The target is a PucR C-terminal helix-turn-helix domain-containing protein from Actinomycetes.

Target sequence: MIGPVIAASLGPGPVLRRGGNWAGWSGLPPDRLAGRLTECLRALPAPCSAGVGAQAADLSGMEESLLGAEAAALVSPAGVVARADRLGPARLLAALPAGVLRAQARVILGPLLAVDREGTLLETLAAVLDEGGASRAADRLGVHRNTVTTRLDRIRAAGFDVDDPATRLALHLACHVLR

Starting antibody Fv, numbered sequentially along each chain: VH: EVQLQQSGAELVKPGASVKLSCTASGFSITKYRMHWVKQRPEQGLEWIGRISTFIGKAKYDPKFQGKATITADTSSNTAYLQLSSLTSEDTAVYYCARGESLHYWGQGTTLTVSS VL: DIVLTQSQKFMSTSVGDRVSVTCKASQNVGDQFAWYQQKPGQSPKALIYSASYRNSGVPDRFTGSGSGTDFTLTISNVQSEDLAEYFCQQNYDSTLTFGGGTKLEIK

The predicted pose of the binder on its target:
């Protein structure tokens, strides 16, 4: 259903199914293609998102363009077409192989998840890493700073220290991919 | 600006099901718990449950287990409350709210279950 | 379930007065406690979180106090716009519960 509508609106060109998404190629400039896809998404019976890759100069650039389009689609709200060449610094995070990393993140955080039945510690860990401090995390969570500090002690007891520079990036990425 | 926009009023027959929506703007629902609260006249506020897409599971007050199903669609930034086997006791205003301490509330959706 | 009891269902006061709304929890909830205001025809508004901390934009005449099982919302210098129903709420365990509400009327 989604595939035939997209293909008909994009004009001639190959359309194929890829990883739960539909993908295609176009000779149109990215801005015109984004406009066409926006119209297609409005015609669909269910909310969908779409991504447009950077324009490839030759066949050697087409795989990178497709991967960029997939990454842009993954971060795009329903009904919105995102351009990979306009994602800015977030482009790197959108390109991560989230499915594989998610499985590894669950293994890595296993000791925390084992004691965190309500997910409160995991949510607090993510908030502290995202916000860069306990006070801003407390504001985001809607709790007092002391509550965050107490939870961070429990997170450390499970083996995870947000202040350890050797592991902080990995913990932050783990939280990102579990979302 | 943080906003929770709820779907419009519903009039449904007993025995049917209904799915209410709560669309967030100004934040991602992947970063916050989303709650549903029921309010009948003279009955006050009743917490139905919450979902965290980060944790991946909904939690319910035992009174609503089997009656309510809370889901979320992160791509549309929308939380849902589905109510099944509707009776007159389900006639109420339903609110969505954000956060551990329910700091932000939607405008409410009135559900009327009538023959 | 943790039961929250607001023993006063209705309270009447005058502009300028000081009024206290009480709430008793059936077990110790520490400071995992909140207060909400609901004006007629409106959604609930969060007033107090963690028992004693005001949400942003809440006038300082609203004060939360207590811990454990006994909690109080105090409104000093009551204003006509404080006409509302006030609910307590606990978030100590995995299920949240609300008190039955206290309707404040302004004479």
């Amino acid at each position: 259903m989604i595939g035939p509508v997209i293909a008909a609106s994009l004009g001639p060109g190959p359309v194929l199914r890829r990883g739960g998404n539909w993908a295609g190629w176009s000779g149109l400039p990215p801005d015109r293609l984004a406009g066409r896809l926006t119209e297609c998404l409005r015609a669909l019976p269910a909310p969908c998102s779409a991504g447009v890759g950077a324009q490839a100069a030759d066949l050697s650039g087409m795989e990178e363009s497709l991967l960029g389009a997939e990454a842009a689609a993954l971060v795009s709200p329903a009904g919105v077409v995102a351009r990979a060449d306009r994602l800015g610094p977030a482009r790197l995070l959108a390109a991560l192989p989230a499915g594989v990393l998610r499985a590894q993140a669950r293994v890595i955080l296993g000791p925390l998840l084992a004691v965190d039945r309500e997910g409160t510690l995991l949510e607090t860990l993510a908030a502290v890493l995202d916000e860069g401090g306990a006070s801003r995390a407390a504001d985001r969570l809607g709790v007092h700073r002391n509550t965050v500090t107490t939870r961070l002690d429990r997170i450390r007891a499970a083996g995870f220290d947000v202040d350890d520079p050797a592991t902080r990036l990995a913990l932050h990425l783990a939280c990102h991919v579990l979302r | 600006e943080v906003q929770l926009q709820q779907s419009g009023a519903e009039l449904v027959k007993p025995g049917a099901s209904v799915k209410l929506s709560c669309t967030a703007s100004g934040f991602s629902i992947t970063k916050y718990r989303m709650h549903w609260v029921k309010q009948r006249p003279e009955q006050g506020l009743e917490w139905i449950g919450r979902i965290s897409t980060f944790i991946g599971k909904a939690k319910y007050d035992p009174k609503f287990q089997g009656k309510a199903t809370i889901t979320a669609d992160t791509s549309s930034n929308t939380a849902y409350l589905q109510l099944s086997s509707l009776t007159s006791e389900d006639t109420a205003v339903y609110y969505c709210a954000r956060g551990e301490s329910l700091h932000y509330w939607g405008q409410g959706t009135t559900l009327t279950v009538s023959s | 379930d943790i039961v929250l009891t607001q023993s006063q269902k209705f309270m009447s006061t005058s502009v300028g007065d000081r009024v206290s709304v009480t709430c008793k929890a059936s077990q110790n909830v520490g400071d995992q406690f909140a207060w909400y205001q609901q004006k007629p025809g409106q959604s609930p508004k969060a007033l107090i979180y963690s028992a004693s901390y005001r949400n942003s934009g809440v006038p300082d005449r609203f004060t939360g106090s207590g811990s454990g099982t006994d909690f109080t919302l105090t409104i000093s210098n009551v204003q006509s716009e404080d006409l509302a129903e006030y609910f307590c709420q606990q978030n100590y365990d995995s299920t949240l519960t609300f008190g039955g509400g206290t309707k404040l009327e302004i004479k």

All structures and binding effects here are computed rather than measured, and may be mistaken.

## Variant 1: heavy R33W

Heavy Arg33, in CDR-H1, forms a salt bridge with target Glu123 and hydrogen bonds to target Thr120 and the Glu118 backbone. With R33W, interaction with the target is predicted to be strongly disfavoured. No reliable bound structure emerges, probably because tryptophan supplies neither the charge nor the several hydrogen-bond donors of arginine. The starting design remains the parent.

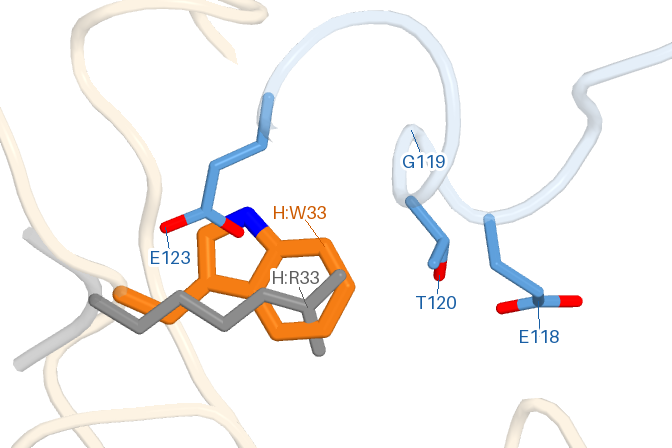
Heavy R33W, with the old side chain in gray, the new one in orange, and target Glu118, Thr120 and Glu123 in blue. Each close-up shows one of several predicted models, with close polar atoms joined by dashes; the text goes by what most predictions agree on, which may be fewer bonds.

## Variant 2: light Y53I

Light Tyr53, in CDR-L2, rests against target His144. The Y53I variant is predicted to be about as good a binder as the parent. Isoleucine keeps the contact, and light Ser50 gains a hydrogen bond to the His144 backbone. The aromatic ring seems dispensable, but the parent stays.

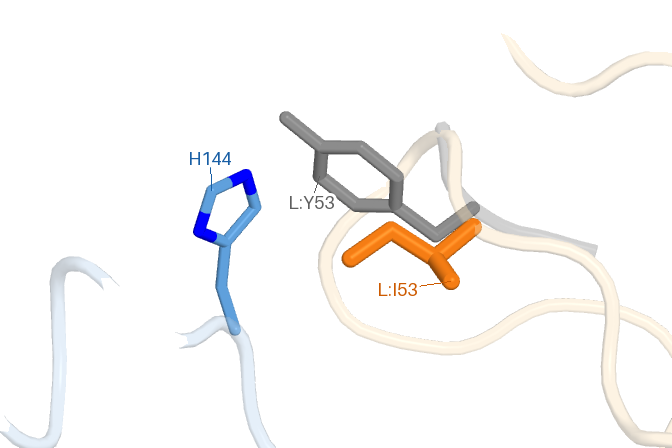
Light Y53I beside target His144.

## Variant 3: heavy F54L and I55A, light Y53I and D93S

In CDR-H2, heavy Phe54 covers target Leu122, Glu123, Ala126, Cys175, Leu178 and Arg179, while heavy Ile55 meets target Gly119 and Glu123. Light Tyr53 touches target His144, and light Asp93 has no lasting contact. The predicted outcome is tighter binding, and this variant becomes the parent.

Heavy Leu54 keeps the patch apart from Ala126 and Cys175, and heavy Ala55 only grazes target Gly119 and Leu122. Light Ile53 holds His144, while light Ser93 stays free. Heavy Arg50, heavy Lys57 and light Ser50 gain hydrogen bonds to the target backbone at Glu118, Arg117 and His144, respectively. Smaller side chains may let CDR-H2 settle closer, though no single substitution can take the credit.

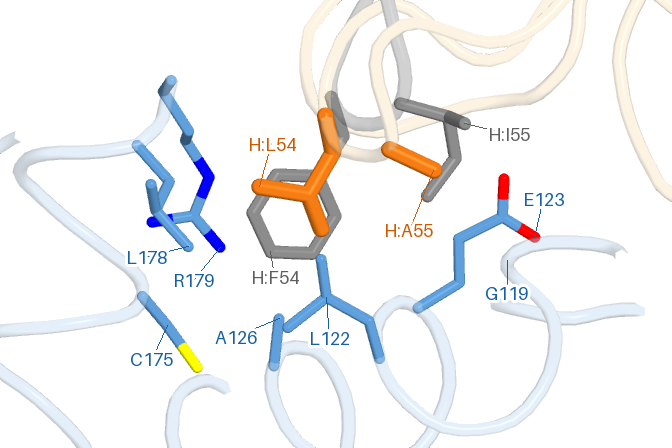
Heavy F54L and I55A with target Gly119, Leu122, Glu123, Leu178 and Arg179.

## Variant 4: heavy A58I

Heavy Ala58, in CDR-H2, makes no persistent contact with the target. The A58I variant is expected to bind more strongly than the parent and is carried forward. Isoleucine does not engage the target either, but heavy Ala55 now sits against target Gly119. The larger side chain may support the loop indirectly, although its own contacts do not explain the gain.

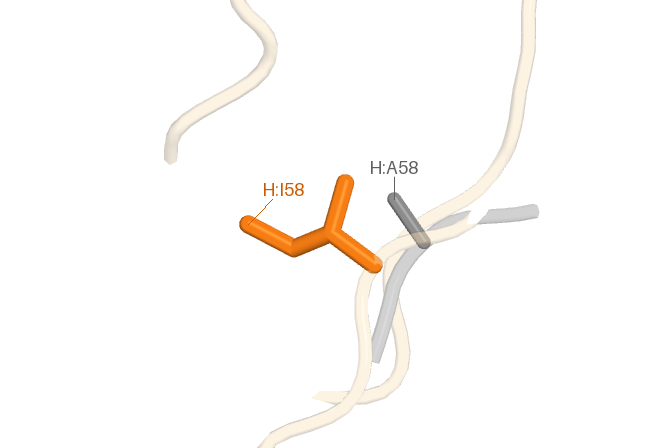
Heavy A58I, with no target residue near enough to draw.

## Variant 5: heavy R50H, S52G, A55L and H103S

Heavy Arg50 forms a salt bridge with target Glu118, and heavy Ser52 a hydrogen bond with target Glu123. Heavy Ala55 touches target Gly119, while heavy His103 lies against target Gly142 and bonds to its backbone. These substitutions loosen the modelled grip and are dropped.

Heavy His50 and Ser103 lose contact, and heavy Gly52 hardly reaches Glu123. Heavy Leu55 finds target Leu113, Leu122 and Leu178, with a backbone hydrogen bond to the last, and heavy Thr53 and Leu54 add contacts too. These gains apparently cannot repay the lost polar interactions.

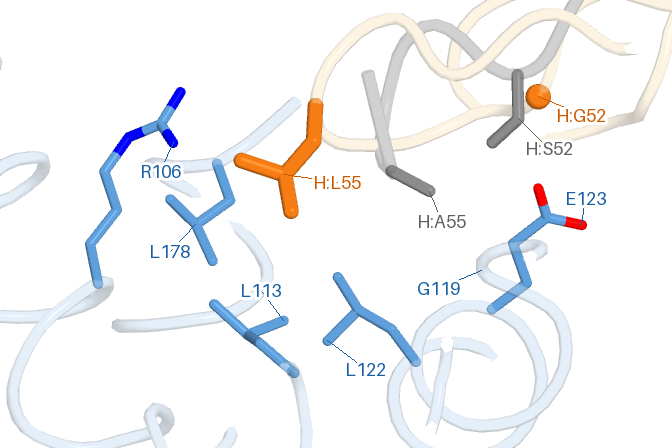
Heavy A55L and S52G with target Leu113, Gly119, Leu122, Glu123 and Leu178.

## Variant 6: heavy L54F, A55I and H103L, light Q32S

Heavy Leu54 lies on target Leu122, Glu123, Leu178 and Arg179, heavy Ala55 on Gly119, and heavy His103 on Gly142. Light Gln32 brushes target Thr147. Under these substitutions, binding is predicted to be heavily disfavoured, so the parent stays.

Heavy Phe54 regains target Ala126 and Cys175, heavy Ile55 keeps Gly119, and heavy Ser101 moves against Gly142. However, heavy Leu103 loses the hydrogen bond to Gly142, heavy Ser52 loses its bond to Glu123, and light Ser32 is out of contact. Losing those bonds plausibly outweighs the wider packing.

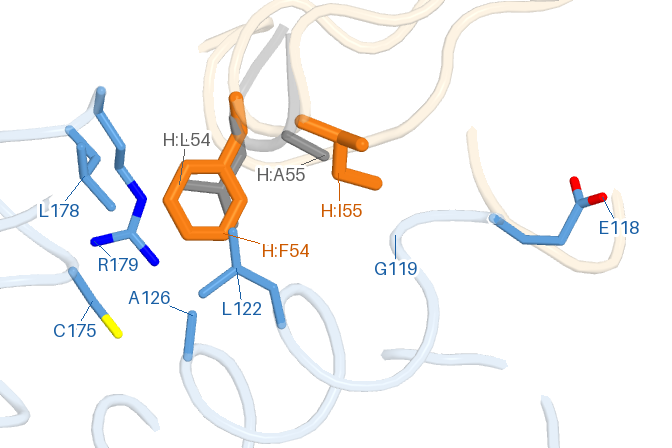
Heavy L54F and A55I with target Gly119, Leu122, Ala126, Cys175 and Leu178.

## Variant 7: light S50D

Light Ser50, in CDR-L2, only skims target Val143 and His144. The S50D variant is predicted to be a worse binder than the parent and is set aside. Aspartate does form a hydrogen bond to the His144 backbone, but stripping water from a carboxylate may cost more than that bond returns.

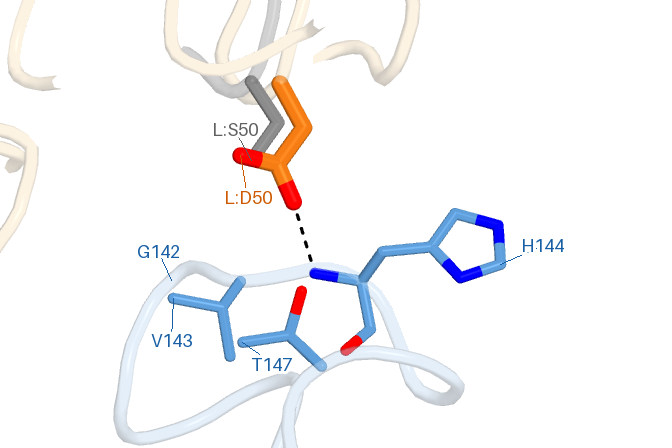
Light S50D near target Gly142, Val143, His144 and Thr147.

## Variant 8: heavy A55V

Heavy Ala55 sits against target Gly119. With A55V, the computed result is looser binding, so alanine stays. Valine also reaches target Leu122, and heavy Lys57 settles on target Arg117 and Glu118. Despite the extra contact, a branched side chain may fit poorly so close to the target backbone.

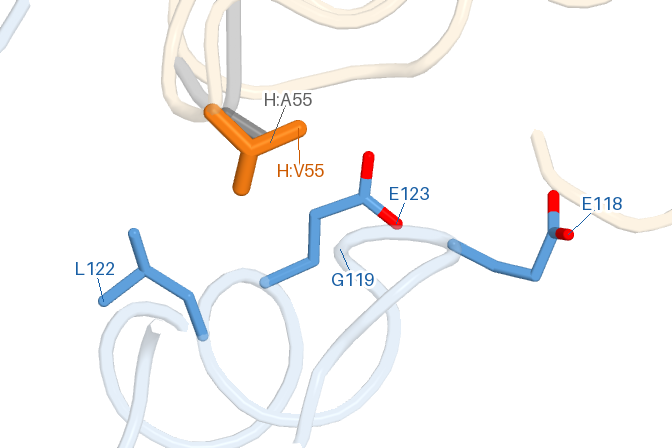
Heavy A55V with target Glu118, Gly119, Leu122 and Glu123.

## Variant 9: heavy R33Y, L54A and E100Q, light I53T

Heavy Arg33 pairs with target Glu123, heavy Leu54 covers the patch around target Leu122, and light Ile53 touches target His144. Heavy Glu100, in CDR-H3, meets target Val143 and forms a salt bridge with Arg151, though it lies near the like-charged Glu123. This variant is expected to bind far more weakly than the parent and is dropped. It cannot be placed reliably on the target. Losing Arg33 could suffice, as variant 1 suggests, so the cost of the other substitutions is unknown.

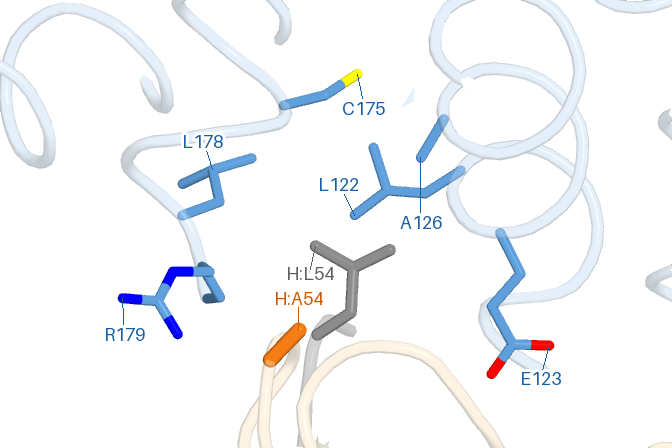
Heavy L54A laid onto the parent's pose, with target Leu122, Glu123, Leu178 and Arg179.

## Variant 10: heavy Y32K, light Y49N, S50F and I53T

Heavy Tyr32 lies against target Arg140, and the light framework residue Tyr49 against target Gly142 and Val143. Light Ser50 and Ile53 border target His144. The substitutions greatly loosen the predicted grip, and the parent stays. No dependable complex is available to explain this. Lysine may repel Arg140, and removing both tyrosines may strip away useful packing.

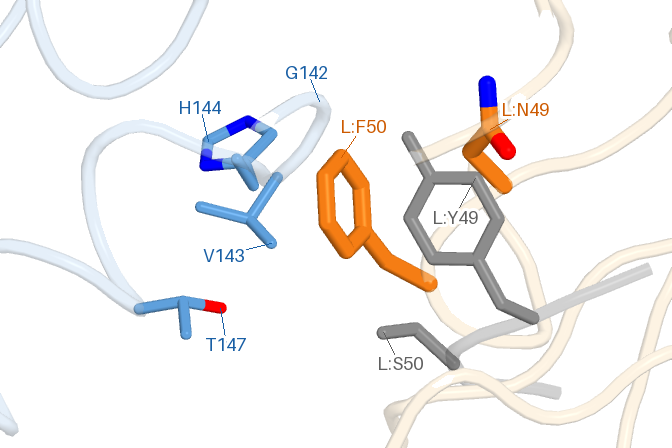
Light S50F and Y49N with target Gly142, Val143, His144 and Thr147.

## Variant 11: heavy T30S and S101D, light Y49R and S94D

Heavy Thr30 touches target Arg179, and light Tyr49 covers target Gly142 and Val143. Heavy Ser101 and light Ser94 graze target Gly142 and Glu118, respectively. In this variant, the modelled interaction is strongly disfavoured, and nothing is kept.

Heavy Ser30 retains Arg179, and heavy Asp101 rests on Gly142, where heavy His103 loses its packing. Light Arg49 trades the tyrosine's contacts for a salt bridge with target Asp139, while light Asp94 presses a negative charge against Glu118. That repulsion and the lost packing are likely contributors.

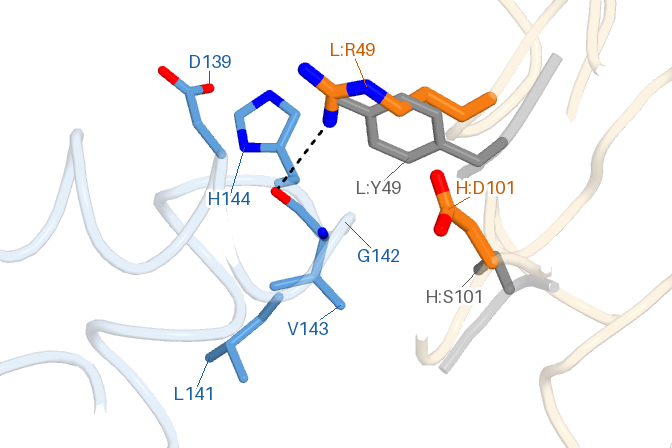
Light Y49R and heavy S101D with target Asp139, Gly142 and Val143.

## Variant 12: heavy R50K

Heavy Arg50, in CDR-H2, pairs with target Glu118. The R50K variant is predicted to be roughly as good a binder as the parent, which is retained. Lysine preserves the salt bridge, heavy Lys57 leans on target Arg117 and Glu118, and light Ser94 gains a hydrogen bond to Glu118. Charge seems to matter more here than exact shape.

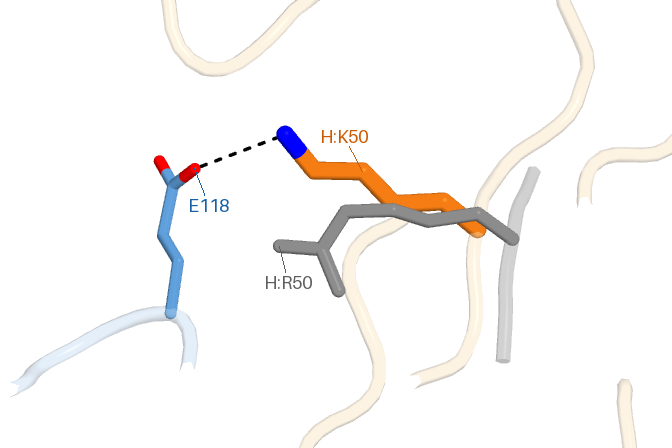
Heavy R50K beside target Glu118.

## Variant 13: light S94R

Light Ser94, in CDR-L3, just reaches target Glu118. With S94R, computed binding is on par with the parent, so serine stays. Arginine adds a salt bridge to Glu118 but also approaches target Arg117, and the attraction and repulsion may cancel.

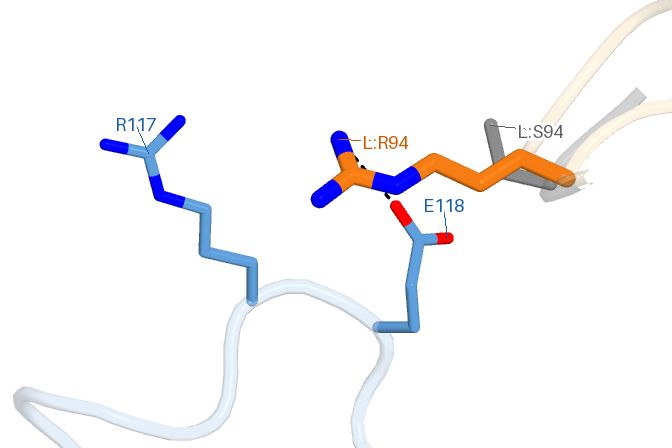
Light S94R with target Arg117 and Glu118.

## Variant 14: heavy L54F and A55V, light I53Y and T95I

Heavy Leu54 and Ala55 cover the target's Leu122 patch and Gly119. Light Ile53 meets target His144, and light Thr95 has no lasting contact. This variant is expected to bind more weakly than the parent and is dropped.

Heavy Phe54 gains target Ala126 and Cys175 but loses Leu178, while heavy Val55 adds Leu122 and Glu123. Contacts at the two light positions are unchanged. A55V is unfavourable alone and could explain the result, so phenylalanine need not be at fault.

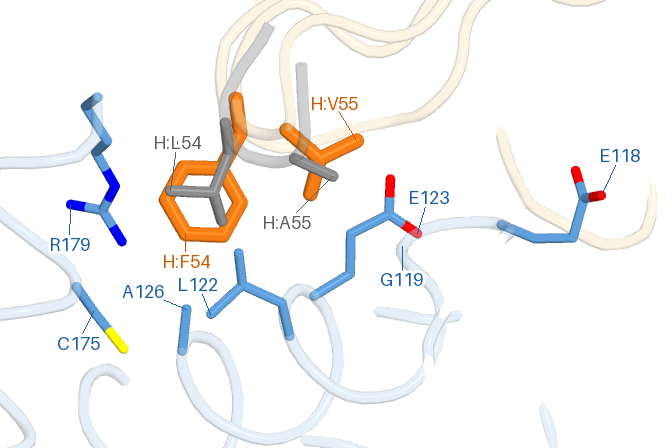
Heavy L54F and A55V with target Gly119, Leu122, Glu123, Ala126 and Cys175.

## Variant 15: heavy K57Y

Heavy Lys57, in CDR-H2, skims the target loop from Asp116 to Gly119. K57Y leaves the predicted grip about as it was and is not adopted. Tyrosine lies against target Arg117 and Glu118, and light Ser94 gains a hydrogen bond to Glu118. These contacts may be too exposed to add much.

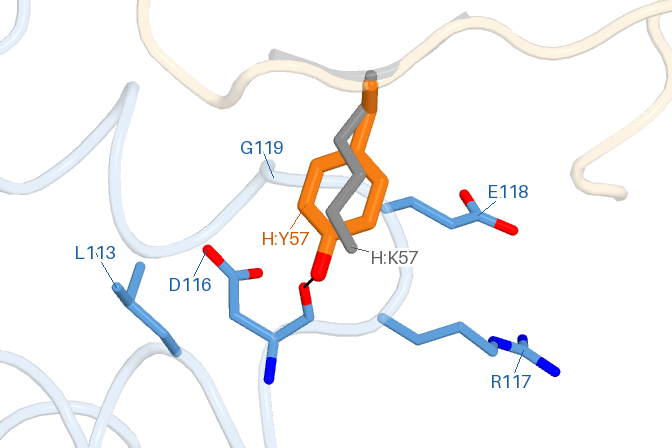
Heavy K57Y with target Asp116, Arg117, Glu118 and Gly119.

## Variant 16: heavy R33G, R50H and S101E, light I53F

Heavy Arg33 and Arg50 form the salt bridges to target Glu123 and Glu118. Heavy Ser101 grazes target Gly142, and light Ile53 touches target His144. Under these substitutions, interaction is predicted to be sharply disfavoured, and the parent stays. No convincing bound arrangement appears, probably because both glutamates lose their arginine partners.

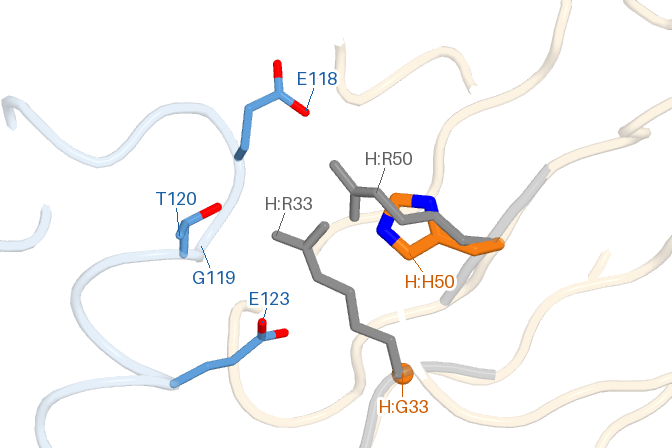
Heavy R33G and R50H laid onto the parent's pose, with target Glu118, Thr120 and Glu123.

## What the predictions favour

The best design is variant 4, carrying heavy F54L, I55A and A58I with light Y53I and D93S. It is predicted to bind far better than the start, with moderate confidence in the modelled interface.

Final design: VH: EVQLQQSGAELVKPGASVKLSCTASGFSITKYRMHWVKQRPEQGLEWIGRISTLAGKIKYDPKFQGKATITADTSSNTAYLQLSSLTSEDTAVYYCARGESLHYWGQGTTLTVSS VL: DIVLTQSQKFMSTSVGDRVSVTCKASQNVGDQFAWYQQKPGQSPKALIYSASIRNSGVPDRFTGSGSGTDFTLTISNVQSEDLAEYFCQQNYSSTLTFGGGTKLEIK

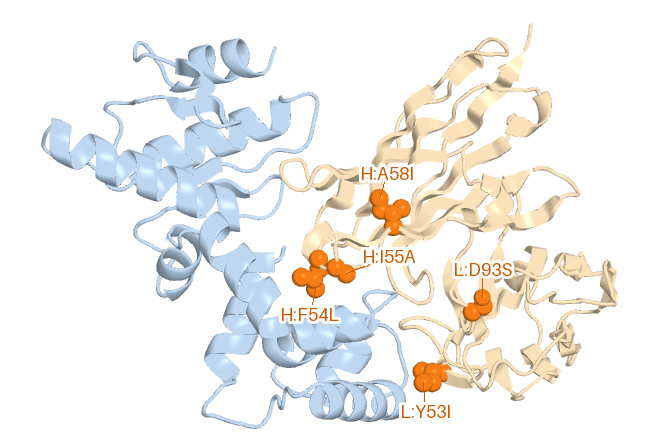
The final complex, with the target in pale blue, the binder in pale orange and side chains that differ from the start as orange spheres.

The predictions favour positive charge facing target Glu118 and Glu123: arginine at heavy 33, and arginine or lysine at heavy 50. Every variant lacking heavy Arg33 fares far worse. The hydrogen bonds of heavy Ser52 and His103, the salt bridge of heavy Glu100, and the packing of heavy Tyr32 and light Tyr49 also appear worth keeping, though these residues change only in combinations.

In CDR-H2, the favoured set is leucine at heavy 54 on the target's Leu122 and Leu178 patch, a small alanine at heavy 55, and isoleucine at heavy 58, whose benefit seems indirect. Light 53 accepts isoleucine or tyrosine against target His144.

The predictions argue against enlarging heavy 55, against aspartate at light 50 and, less certainly, against aspartate at light 94. Extra contacts alone are a poor guide to predicted binding here, especially when they come at the expense of existing salt bridges or hydrogen bonds.